# Reshaping a minibinder against a DtxR-type protein

The target is an HTH DtxR-type domain-containing protein from the archaeal order Haloferacales, and the sequence shown may be only one domain of it. The site is a largely helical surface near its C-terminus, where hydrophobic side chains mix with charged and polar ones.

Target sequence: MADRQRSGTGVDTMSDASSASLPVSPAEGRHLCGLLVLTLADDSPVGTGVLADSLGVSGPTVTETIKTLDEAGLVTYEPYVGVELAPRGERIARDLLWRRCLVQQFFETVDISLDTEQAYRIGRTVPSGELSRLDDQLSRPCDRPCEATDALDCERLVSR

Starting binder: SRSRRERRRERIIRLLRSNIGRLRRMIERLEREGIHSEDESITYFLHAALHNAQRRLLRAVRQ

Structure prediction before any mutation:
């Protein structure tokens, strides 16, 4: 009956312990970010097949992860219709996307082009304090969290 | 009075030194948290970035 006063997934894995400040697992976060990008590009709901293609994983894997996110209140899932971000899921996705975007931009200043998965992985591990300092230093127009309302609003959303 | 080129060079040096510091802190944090057991590619890219920044700094200082 222990609620623990946390709203995480409750999955007892090493990834949860390693990412104490983040409310979702690496895989869950990838799904939320992918769902956000697709929603901004093509509106919601997003089909699980489309999401699976975008993430490069199997349909059953996507369905399993989406069901977990739905149970956590981060998405709304309707079989045969698709998936929509719930407000909290959207906030998490936008924070993760902000992290990814900052990391990509920072590495470009040292002549390294990261793909979206590399930037995502690094962005999850960088402490929030360092990300905030990067944000201030890079003089970006983007705020935390990402405020894009259309895929064409930011070139980072359409890059691979 | 310094030239426009010299002021730009000094800004680049300051930026590179700041970025090197940030990269070192990121690497130290990840090593402390055991990143080697999870994703070696992250460590590879952070060290590559540190290497690139250090080489650029040496070039800028020597100009």
């Amino acid at each position: 009956m222990a609620d623990r006063q946390r709203s995480g997934t409750g999955v007892d894995t090493m990834s949860d312990a390693s990412s104490a400040s983040l409310p979702v697992s690496p895989a869950e976060g990838r799904h939320l970010c992918g769902l956000l990008v697709l929603t901004l590009a093509d509106d919601s709901p997003v089909g699980t097949g489309v999401l699976a293609d975008s993430l490069g994983v199997s349909g059953p894997t996507v369905t399993e992860t989406i069901k977990t996110l739905d149970e956590a209140g981060l998405v709304t899932y309707e079989p045969y219709v698709g998936v929509e971000l719930a407000p909290r899921g959207e906030r998490i996705a936008r924070d993760l996307l902000w992290r990814r975007c900052l990391v990509q931009q920072f590495f470009e200043t040292v002549d390294i082009s990261l793909d979206t998965e590399q930037a995502y992985r690094i962005g999850r591990t960088v402490p929030s304090g360092e990300l905030s300092r990067l944000d201030d230093q890079l003089s970006r127009p983007c705020d935390r969290p990402c405020e894009a309302t259309d895929a064409l609003d930011c070139e980072r959303l359409v890059s691979r | 009075s310094r030239s426009r080129r010299e002021r730009r060079r000094e800004r680049i040096i300051r930026l590179l030194r700041s970025n090197i510091g940030r990269l070192r802190r990121m690497i130290e944090r990840l090593e402390r948290e055991g990143i080697h057991s999870e994703d070696e590619s992250i460590t590879y890219f952070l060290h590559a970035a540190l290497h690139n920044a250090q080489r650029r700094l040496l070039r800028a200082v020597r100009q």

All structures and binding outcomes here were computed; none came from an experiment.

The binder has 63 residues, so any residue numbered above 100 is the target's, and lower numbers are the binder's unless marked otherwise. At the start, its first helix lay along Phe106, Pro127, Glu130 and Gln137. Its second covered Phe107, Val110 and Ile122, and the loop between them reached Arg121. Each round began from the best design so far and was compared with it.

## Round 1: Glu38→Leu/Asp39→Met

These loop swaps gave a large predicted loss and were dropped. Glu38 had no consistent partner, while Asp39 had formed a salt bridge with Arg121. The variant could not be placed reliably on the target. Hydrophobic side chains may be a poor substitute for acids in a loop beside an arginine.

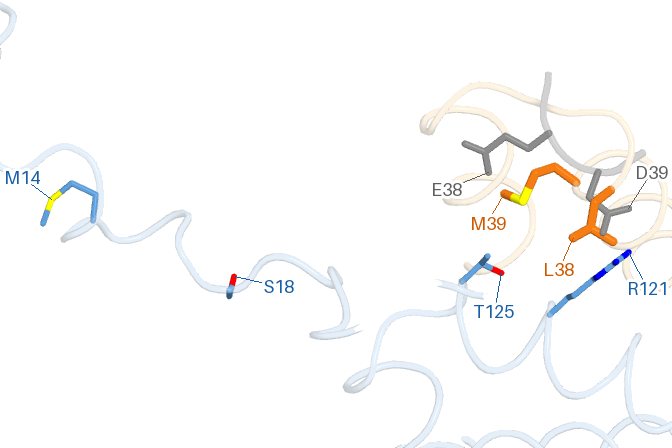
Glu38→Leu/Asp39→Met near target Arg121 and Thr125, with old side chains in gray, new ones in orange and target residues in blue. In every panel, a dashed line is a polar contact in that particular model; the text counts only contacts that most of the models share.

## Round 2: Ser41→Thr/Leu46→Lys

Predicted affinity was far lower, and neither swap was kept. Ser41 had only brushed Arg121, whereas Leu46 had rested against Phe107. No dependable binding mode emerged. Burying a lysine's charge beside an aromatic ring is the likelier cost, although the threonine was not tested alone.

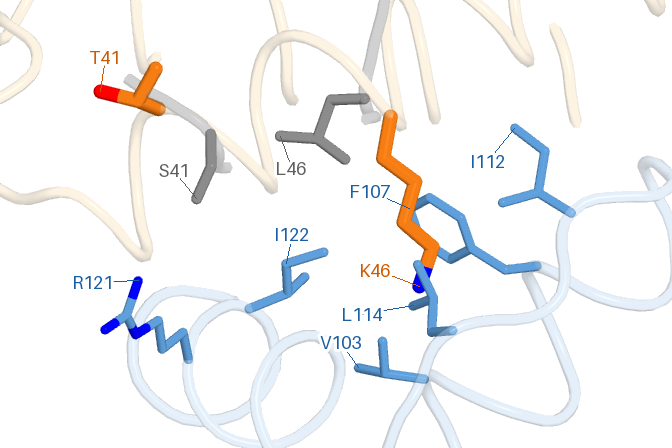
Leu46→Lys/Ser41→Thr laid onto the earlier pose, with target Phe107, Arg121 and Ile122.

## Round 3: Arg22→Ile/Arg56→Met

This pair produced a large predicted gain and became the best design so far. On the first helix, Arg22 had lain against Arg133 and Leu134 and hydrogen-bonded to Gln137; Ile22 packed against Glu130 and Leu134. On the second, Met56 traded the arginine's hydrogen bond to the Thr109 backbone for contact with Val110.

Both new side chains offered nonpolar surface to a nonpolar neighbor, and losing Arg22 may also have eased repulsion from Arg133. The credit cannot be divided between them.

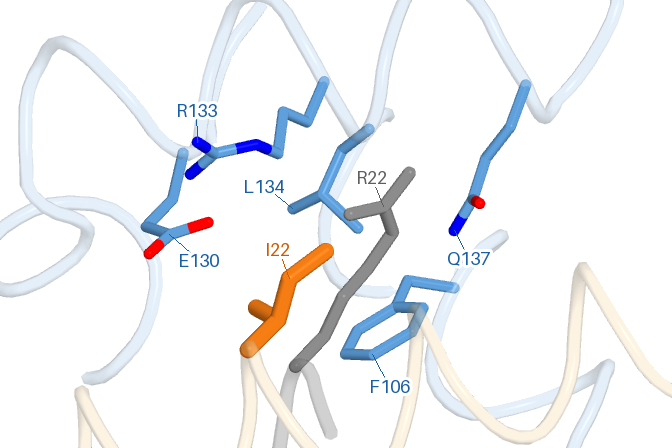
Arg22→Ile among target Phe106, Glu130, Arg133, Leu134 and Gln137.

## Round 4: Arg25→Val/Ala48→Lys

Predicted affinity was essentially unchanged, so the swaps were set aside. Val25 still touched Glu130 but gave up both the salt bridge to it and the like-charge approach to Arg133, effects that may have offset each other. Lys48 reached Ile112, which alanine had only grazed. Elsewhere, Leu30 left Thr125 and Asp39 let go of Arg121, suggesting that the loop's salt bridge was dispensable.

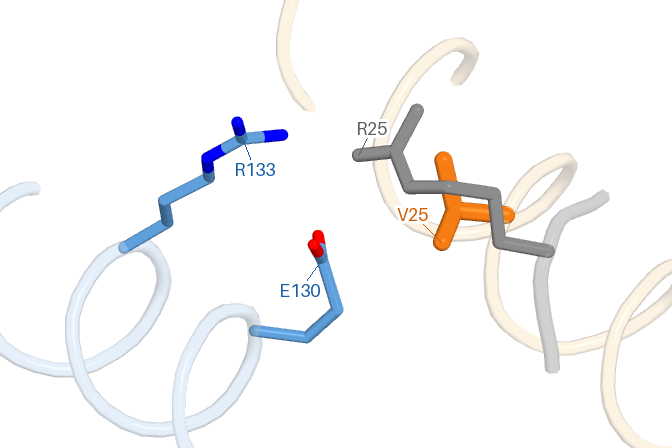
Arg25→Val beside target Glu130 and Arg133.

## Round 5: Asn19→Asp/Met56→Arg

The variant was expected to be a much weaker binder and was discarded. Asn19 had sat against Phe106 and hydrogen-bonded to Gln137, and Met56 had covered Val110. The model now found no convincing pose. Since the starting design had docked with Arg56, suspicion falls on Asp19, which would put a charge beside Phe106 and remove a hydrogen-bond donor.

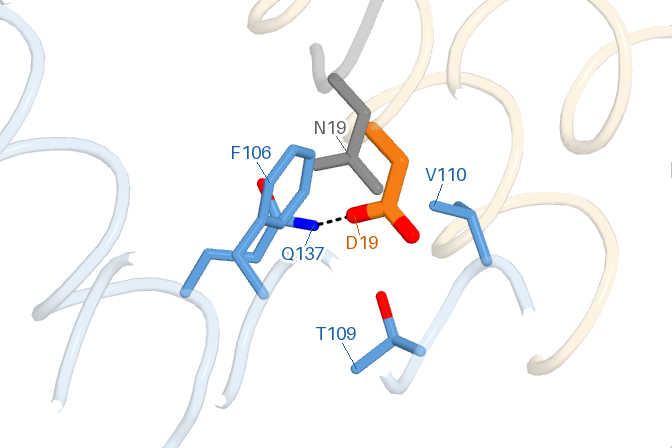
Asn19→Asp with target Phe106, Thr109, Val110 and Gln137.

## Round 6: Ala48→Leu/Ala49→Ser

A large predicted loss ruled out this pair on the second helix. Leu48 made fuller contact with Ile112, Ser49 met Phe107 as alanine had, and Leu30 came away from Thr125. These modest changes do not explain the size of the loss, though a hydroxyl may be costly to bury against Phe107.

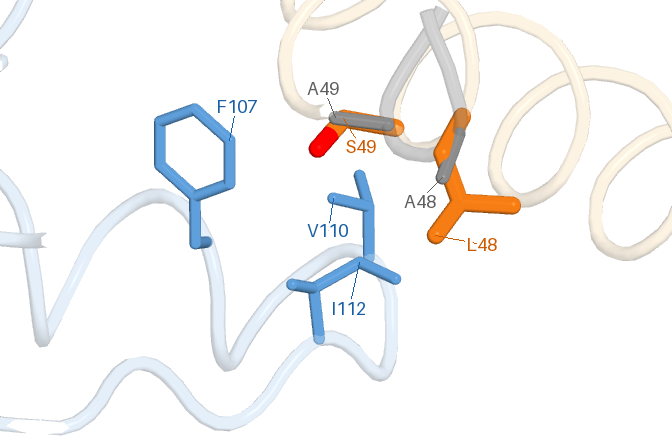
Ala49→Ser/Ala48→Leu facing target Phe107, Val110 and Ile112.

## Round 7: Leu15→Lys/Ala49→Leu

These swaps were predicted to destabilize the complex severely and were not retained. Leu15 had leaned on Gln137 and Ala49 on Phe107, but the variant had no trustworthy placement. Leucine may be too large where the second helix passes close to Phe107. The new charge at position 15 could also have contributed.

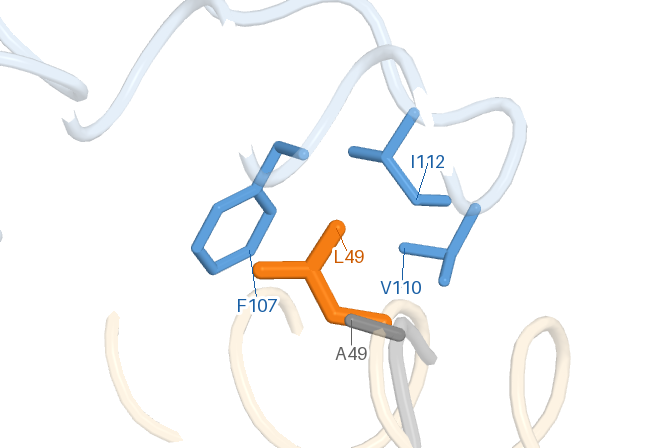
Ala49→Leu laid onto the earlier pose, with target Phe107, Val110 and Ile112.

## Round 8: Glu38→Tyr/Ala49→Val

Predicted affinity fell sharply, and the design was rejected. No reliable complex was modelled. Glu38 had no regular contact to lose, which points toward position 49, where a β-branched valine could crowd Phe107 and would favor the helix less than alanine. An effect of tyrosine on the loop remains possible.

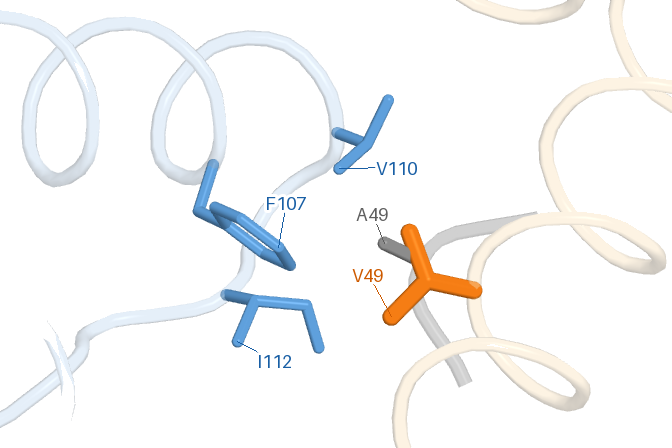
Ala49→Val near target Phe107, Val110 and Ile112.

## Round 9: Ile42→Asp/Asn52→Gly

The result was a large predicted loss, and both swaps were abandoned. Asp42 kept isoleucine's contacts with Arg121 and Ile122 and added a salt bridge to Arg121. Gly52 lost asparagine's hydrogen bond to the Val110 backbone and most of its packing there. The binder's Glu38 also met target Pro26 and paired with target Arg30, while approaching the like-charged Glu117.

The new salt bridges evidently did not compensate. Plausible costs include a carboxylate against Ile122, the lost hydrogen bond and a flexible glycine within a helix.

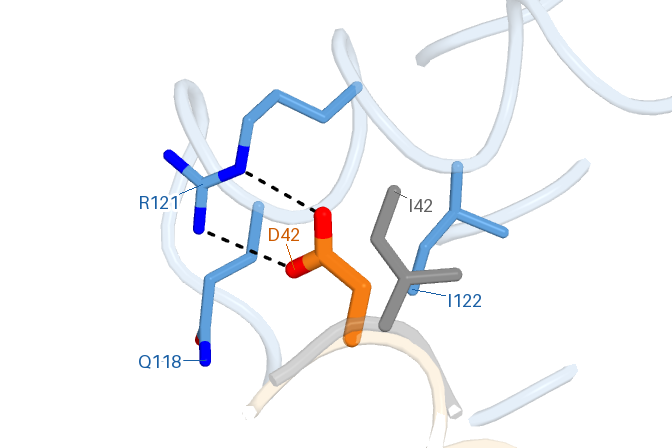
Ile42→Asp with target Gln118, Arg121 and Ile122, the old binder laid onto the new pose.

## Round 10: Arg25→Lys/Arg29→Gln

There was no appreciable predicted gain or loss, and the best design so far stood. Lys25 stayed against Glu130 without the salt bridge and remained close to the positive Arg133. Gln29 packed against Pro127 as arginine had, so that contact apparently needed no charge. Asp39 again released Arg121.

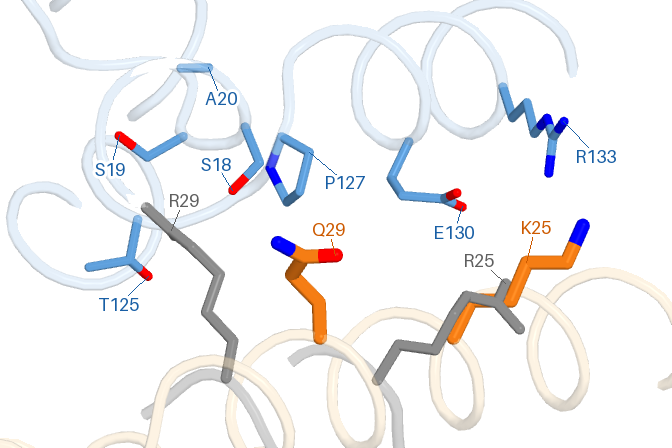
Arg25→Lys/Arg29→Gln near target Pro127, Glu130 and Arg133.

## Round 11: Arg29→Lys/Asn52→Glu

This design was expected to be a far weaker binder and went no further. Arg29 had touched Pro127 and Asn52 had bonded to the Val110 backbone; afterward the pose was uncertain. Position 29 had just tolerated glutamine, making Glu52 the stronger suspect. Unlike an amide, a carboxylate cannot donate a hydrogen bond to a backbone carbonyl.

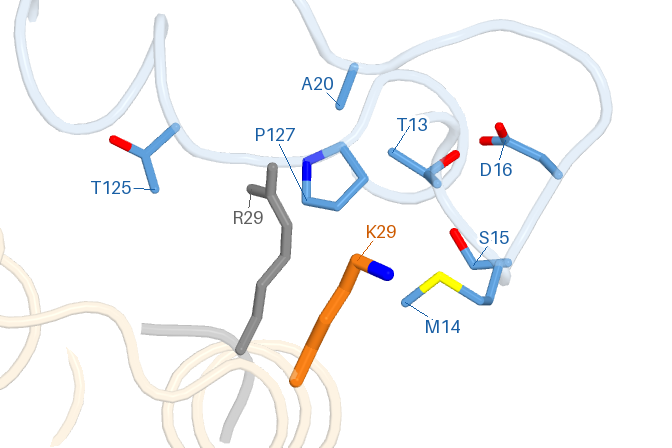
Arg29→Lys near target Ala20, Thr125 and Pro127.

## Round 12: Glu38→Asp/Asp39→Glu

Exchanging the loop's acids left predicted affinity about level, and the exchange was not adopted. Asp38 gained a backbone hydrogen bond with Arg121, while Glu39 lost the salt bridge and scarcely reached that residue. Set beside round 1, this suggests that the loop's acidic character mattered more than any particular pairing.

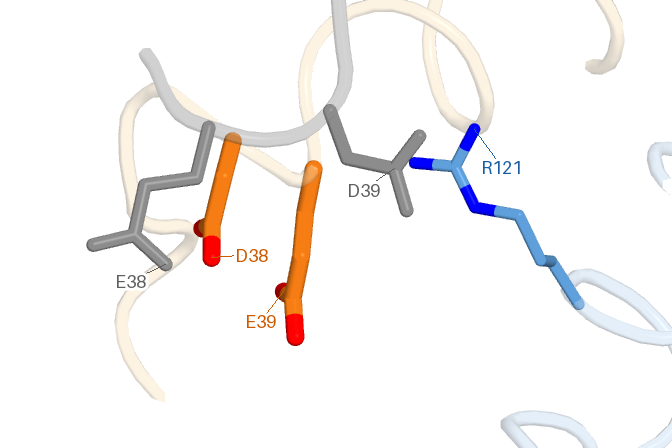
Asp39→Glu/Glu38→Asp beside target Arg121.

## Round 13: Ala49→Ile/Asn52→Met

The pair was predicted to destabilize the complex greatly and was discarded. Ala49 and Asn52 had held neighboring helical turns against Phe107 and Val110, and without them no credible pose was found. Isoleucine may have crowded Phe107, and methionine could not reproduce the amide's hydrogen bond. Either might have been enough.

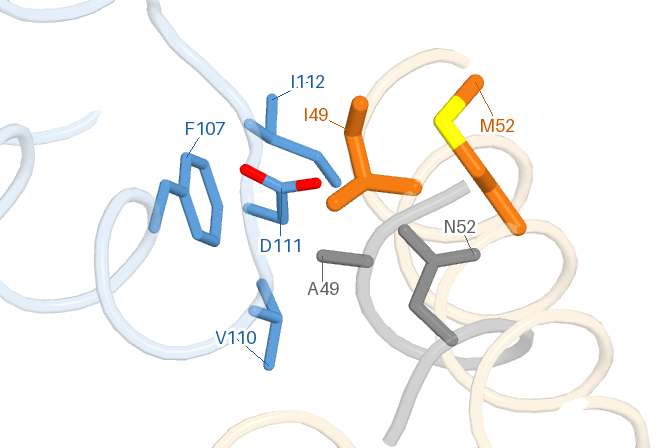
Ala49→Ile/Asn52→Met with target Phe107, Val110, Asp111 and Ile112.

## Round 14: Arg29→His/Ala48→Lys

Predicted affinity was higher, making this the best design so far. His29 took over the contact with Pro127, and Lys48 lay against Ile112, which alanine had hardly reached. Asp39 no longer packed against Arg121.

A histidine ring can stack on proline, and lysine's methylene chain can cover a hydrophobic edge while its charge stays in water. Lys48 had also appeared in the neutral round 4, but with a different partner, so neither swap can claim the gain alone.

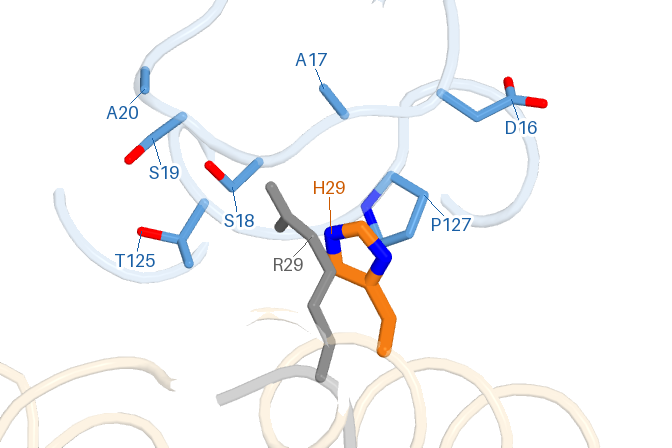
Arg29→His near target Ala20, Thr125 and Pro127.

## Round 15: Ser41→Glu/Leu46→Tyr

These swaps were predicted to stabilize the complex and were carried forward. Ser41 had only skimmed Arg121; Glu41 formed a salt bridge with it and hydrogen-bonded to Gln118. Leu46 by now made little contact with Phe107, whereas Tyr46 packed against Phe107 and Ile122 and hydrogen-bonded to Thr125. Tyrosine seems suited to this hydrophobic patch with a polar rim, though Glu41 may share the credit.

Nearby packing adjusted too. Ile22 gained Phe106 and Arg25 gained Arg133, while Met26 lost Leu134 and Ile42 lost Thr125.

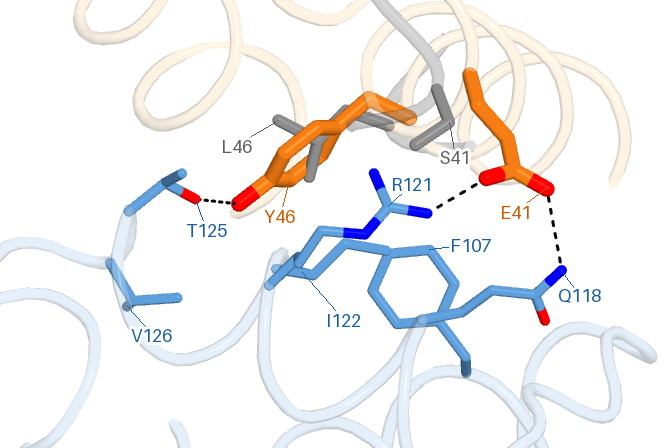
Leu46→Tyr/Ser41→Glu with target Phe107, Gln118, Arg121, Ile122 and Thr125.

## Round 16: Leu15→Phe/Ser18→Ala

The variant was expected to bind about equally well and was not kept. Phe15 retained leucine's contact with Gln137, added a backbone hydrogen bond there and extended to Thr109. Asn19 also gained a hydrogen bond to Thr109. Ala18, however, gave up serine's bond to Gln137, so the changes may have cancelled out.

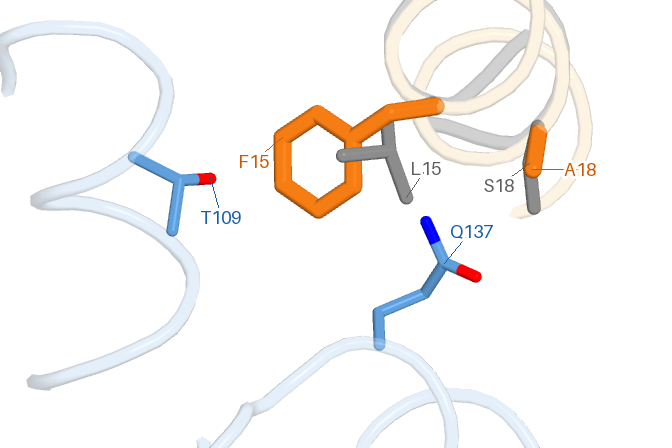
Leu15→Phe/Ser18→Ala beside target Thr109 and Gln137.

## Round 17: Ser18→Gly/Ala49→Gly

A large predicted loss followed, and the glycines were rejected. Ser18 had bonded to Gln137 and Ala49 had touched Phe107, but this variant did not settle into a reliable pose. Losing serine's bond had been tolerable in round 16, so loosened helices or the missing methyl group against Phe107 seem better explanations.

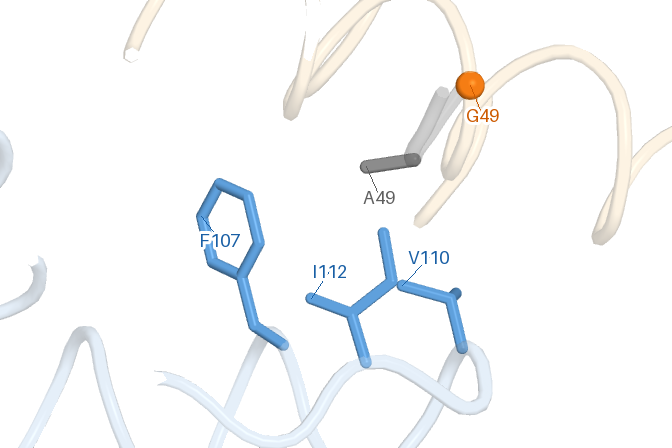
Ala49→Gly laid onto the earlier pose, with target Phe107, Val110 and Ile112.

## Round 18: Asp39→Thr/Ala49→Ser

Predicted affinity was much lower, and the best design so far was retained. The binder shifted, leaving Thr39 without aspartate's salt bridge to Arg121 and Ser49 without lasting contact with Phe107. On the first helix, Ile22 lost Arg133, Arg25 lost its packing with Glu130, and Met26 left Val126. Serine at 49 had also accompanied the loss in round 6, hinting that polarity is unwelcome there, although the loop lost an acid as well.

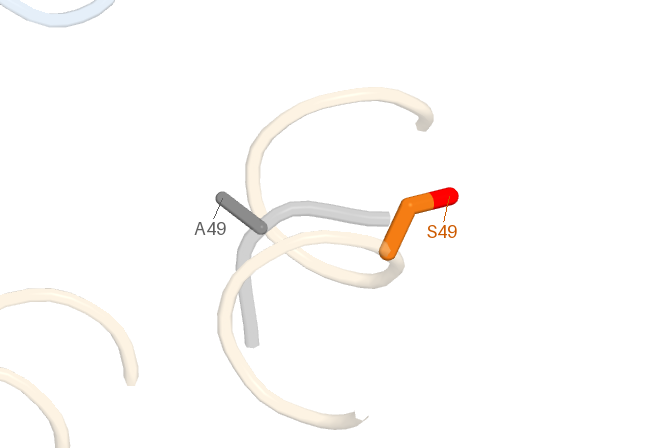
Ala49→Ser with the old binder laid onto the new pose, where no target residue is close enough to be drawn.

## The resulting design

The overall best came from round 15 and carried Arg22→Ile/Arg29→His/Ser41→Glu/Leu46→Tyr/Ala48→Lys/Arg56→Met. Its interface was modelled with confidence, and it was expected to be a much stronger binder than the starting design.

Final binder: SRSRRERRRERIIRLLRSNIGILRRMIEHLEREGIHSEDEEITYFYHKALHNAQRMLLRAVRQ

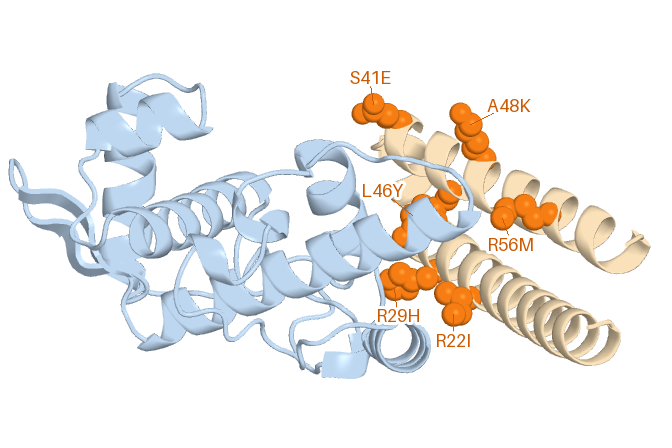
The whole final complex, with the target in pale blue, the binder in pale orange and side chains that differ from the start as orange spheres.

## What this target wants from a binder

The predictions favored hydrophobic cover across the site: Ile22 and Leu23 at Phe106, Met26 at Val126, Ile42 at Ile122, Phe45 at Ile112 and Leu114, and Met56 at Val110. Tyr46 suited Phe107 while also bonding to Thr125. At the edges, His29 on Pro127 and Lys48 on Ile112 were favored together.

The preferred polar groups were the amides of Asn19 at Gln137 and Asn52 at the Val110 backbone, along with Glu41 beside Gln118 and Arg121 and an acidic loop. Positions 25 and 29 accepted varied side chains, and the salt bridges from Arg25 and Asp39 appeared expendable.

Position 49, facing Phe107, appeared to need alanine: every design with a larger, smaller or more polar residue there showed a large predicted loss. The predictions also argued against charges at 19, 42, 46 or 52, glycine in the helices, and uncharged replacements for the loop's acids. Because swaps always came in pairs, these preferences for individual positions remain inferences.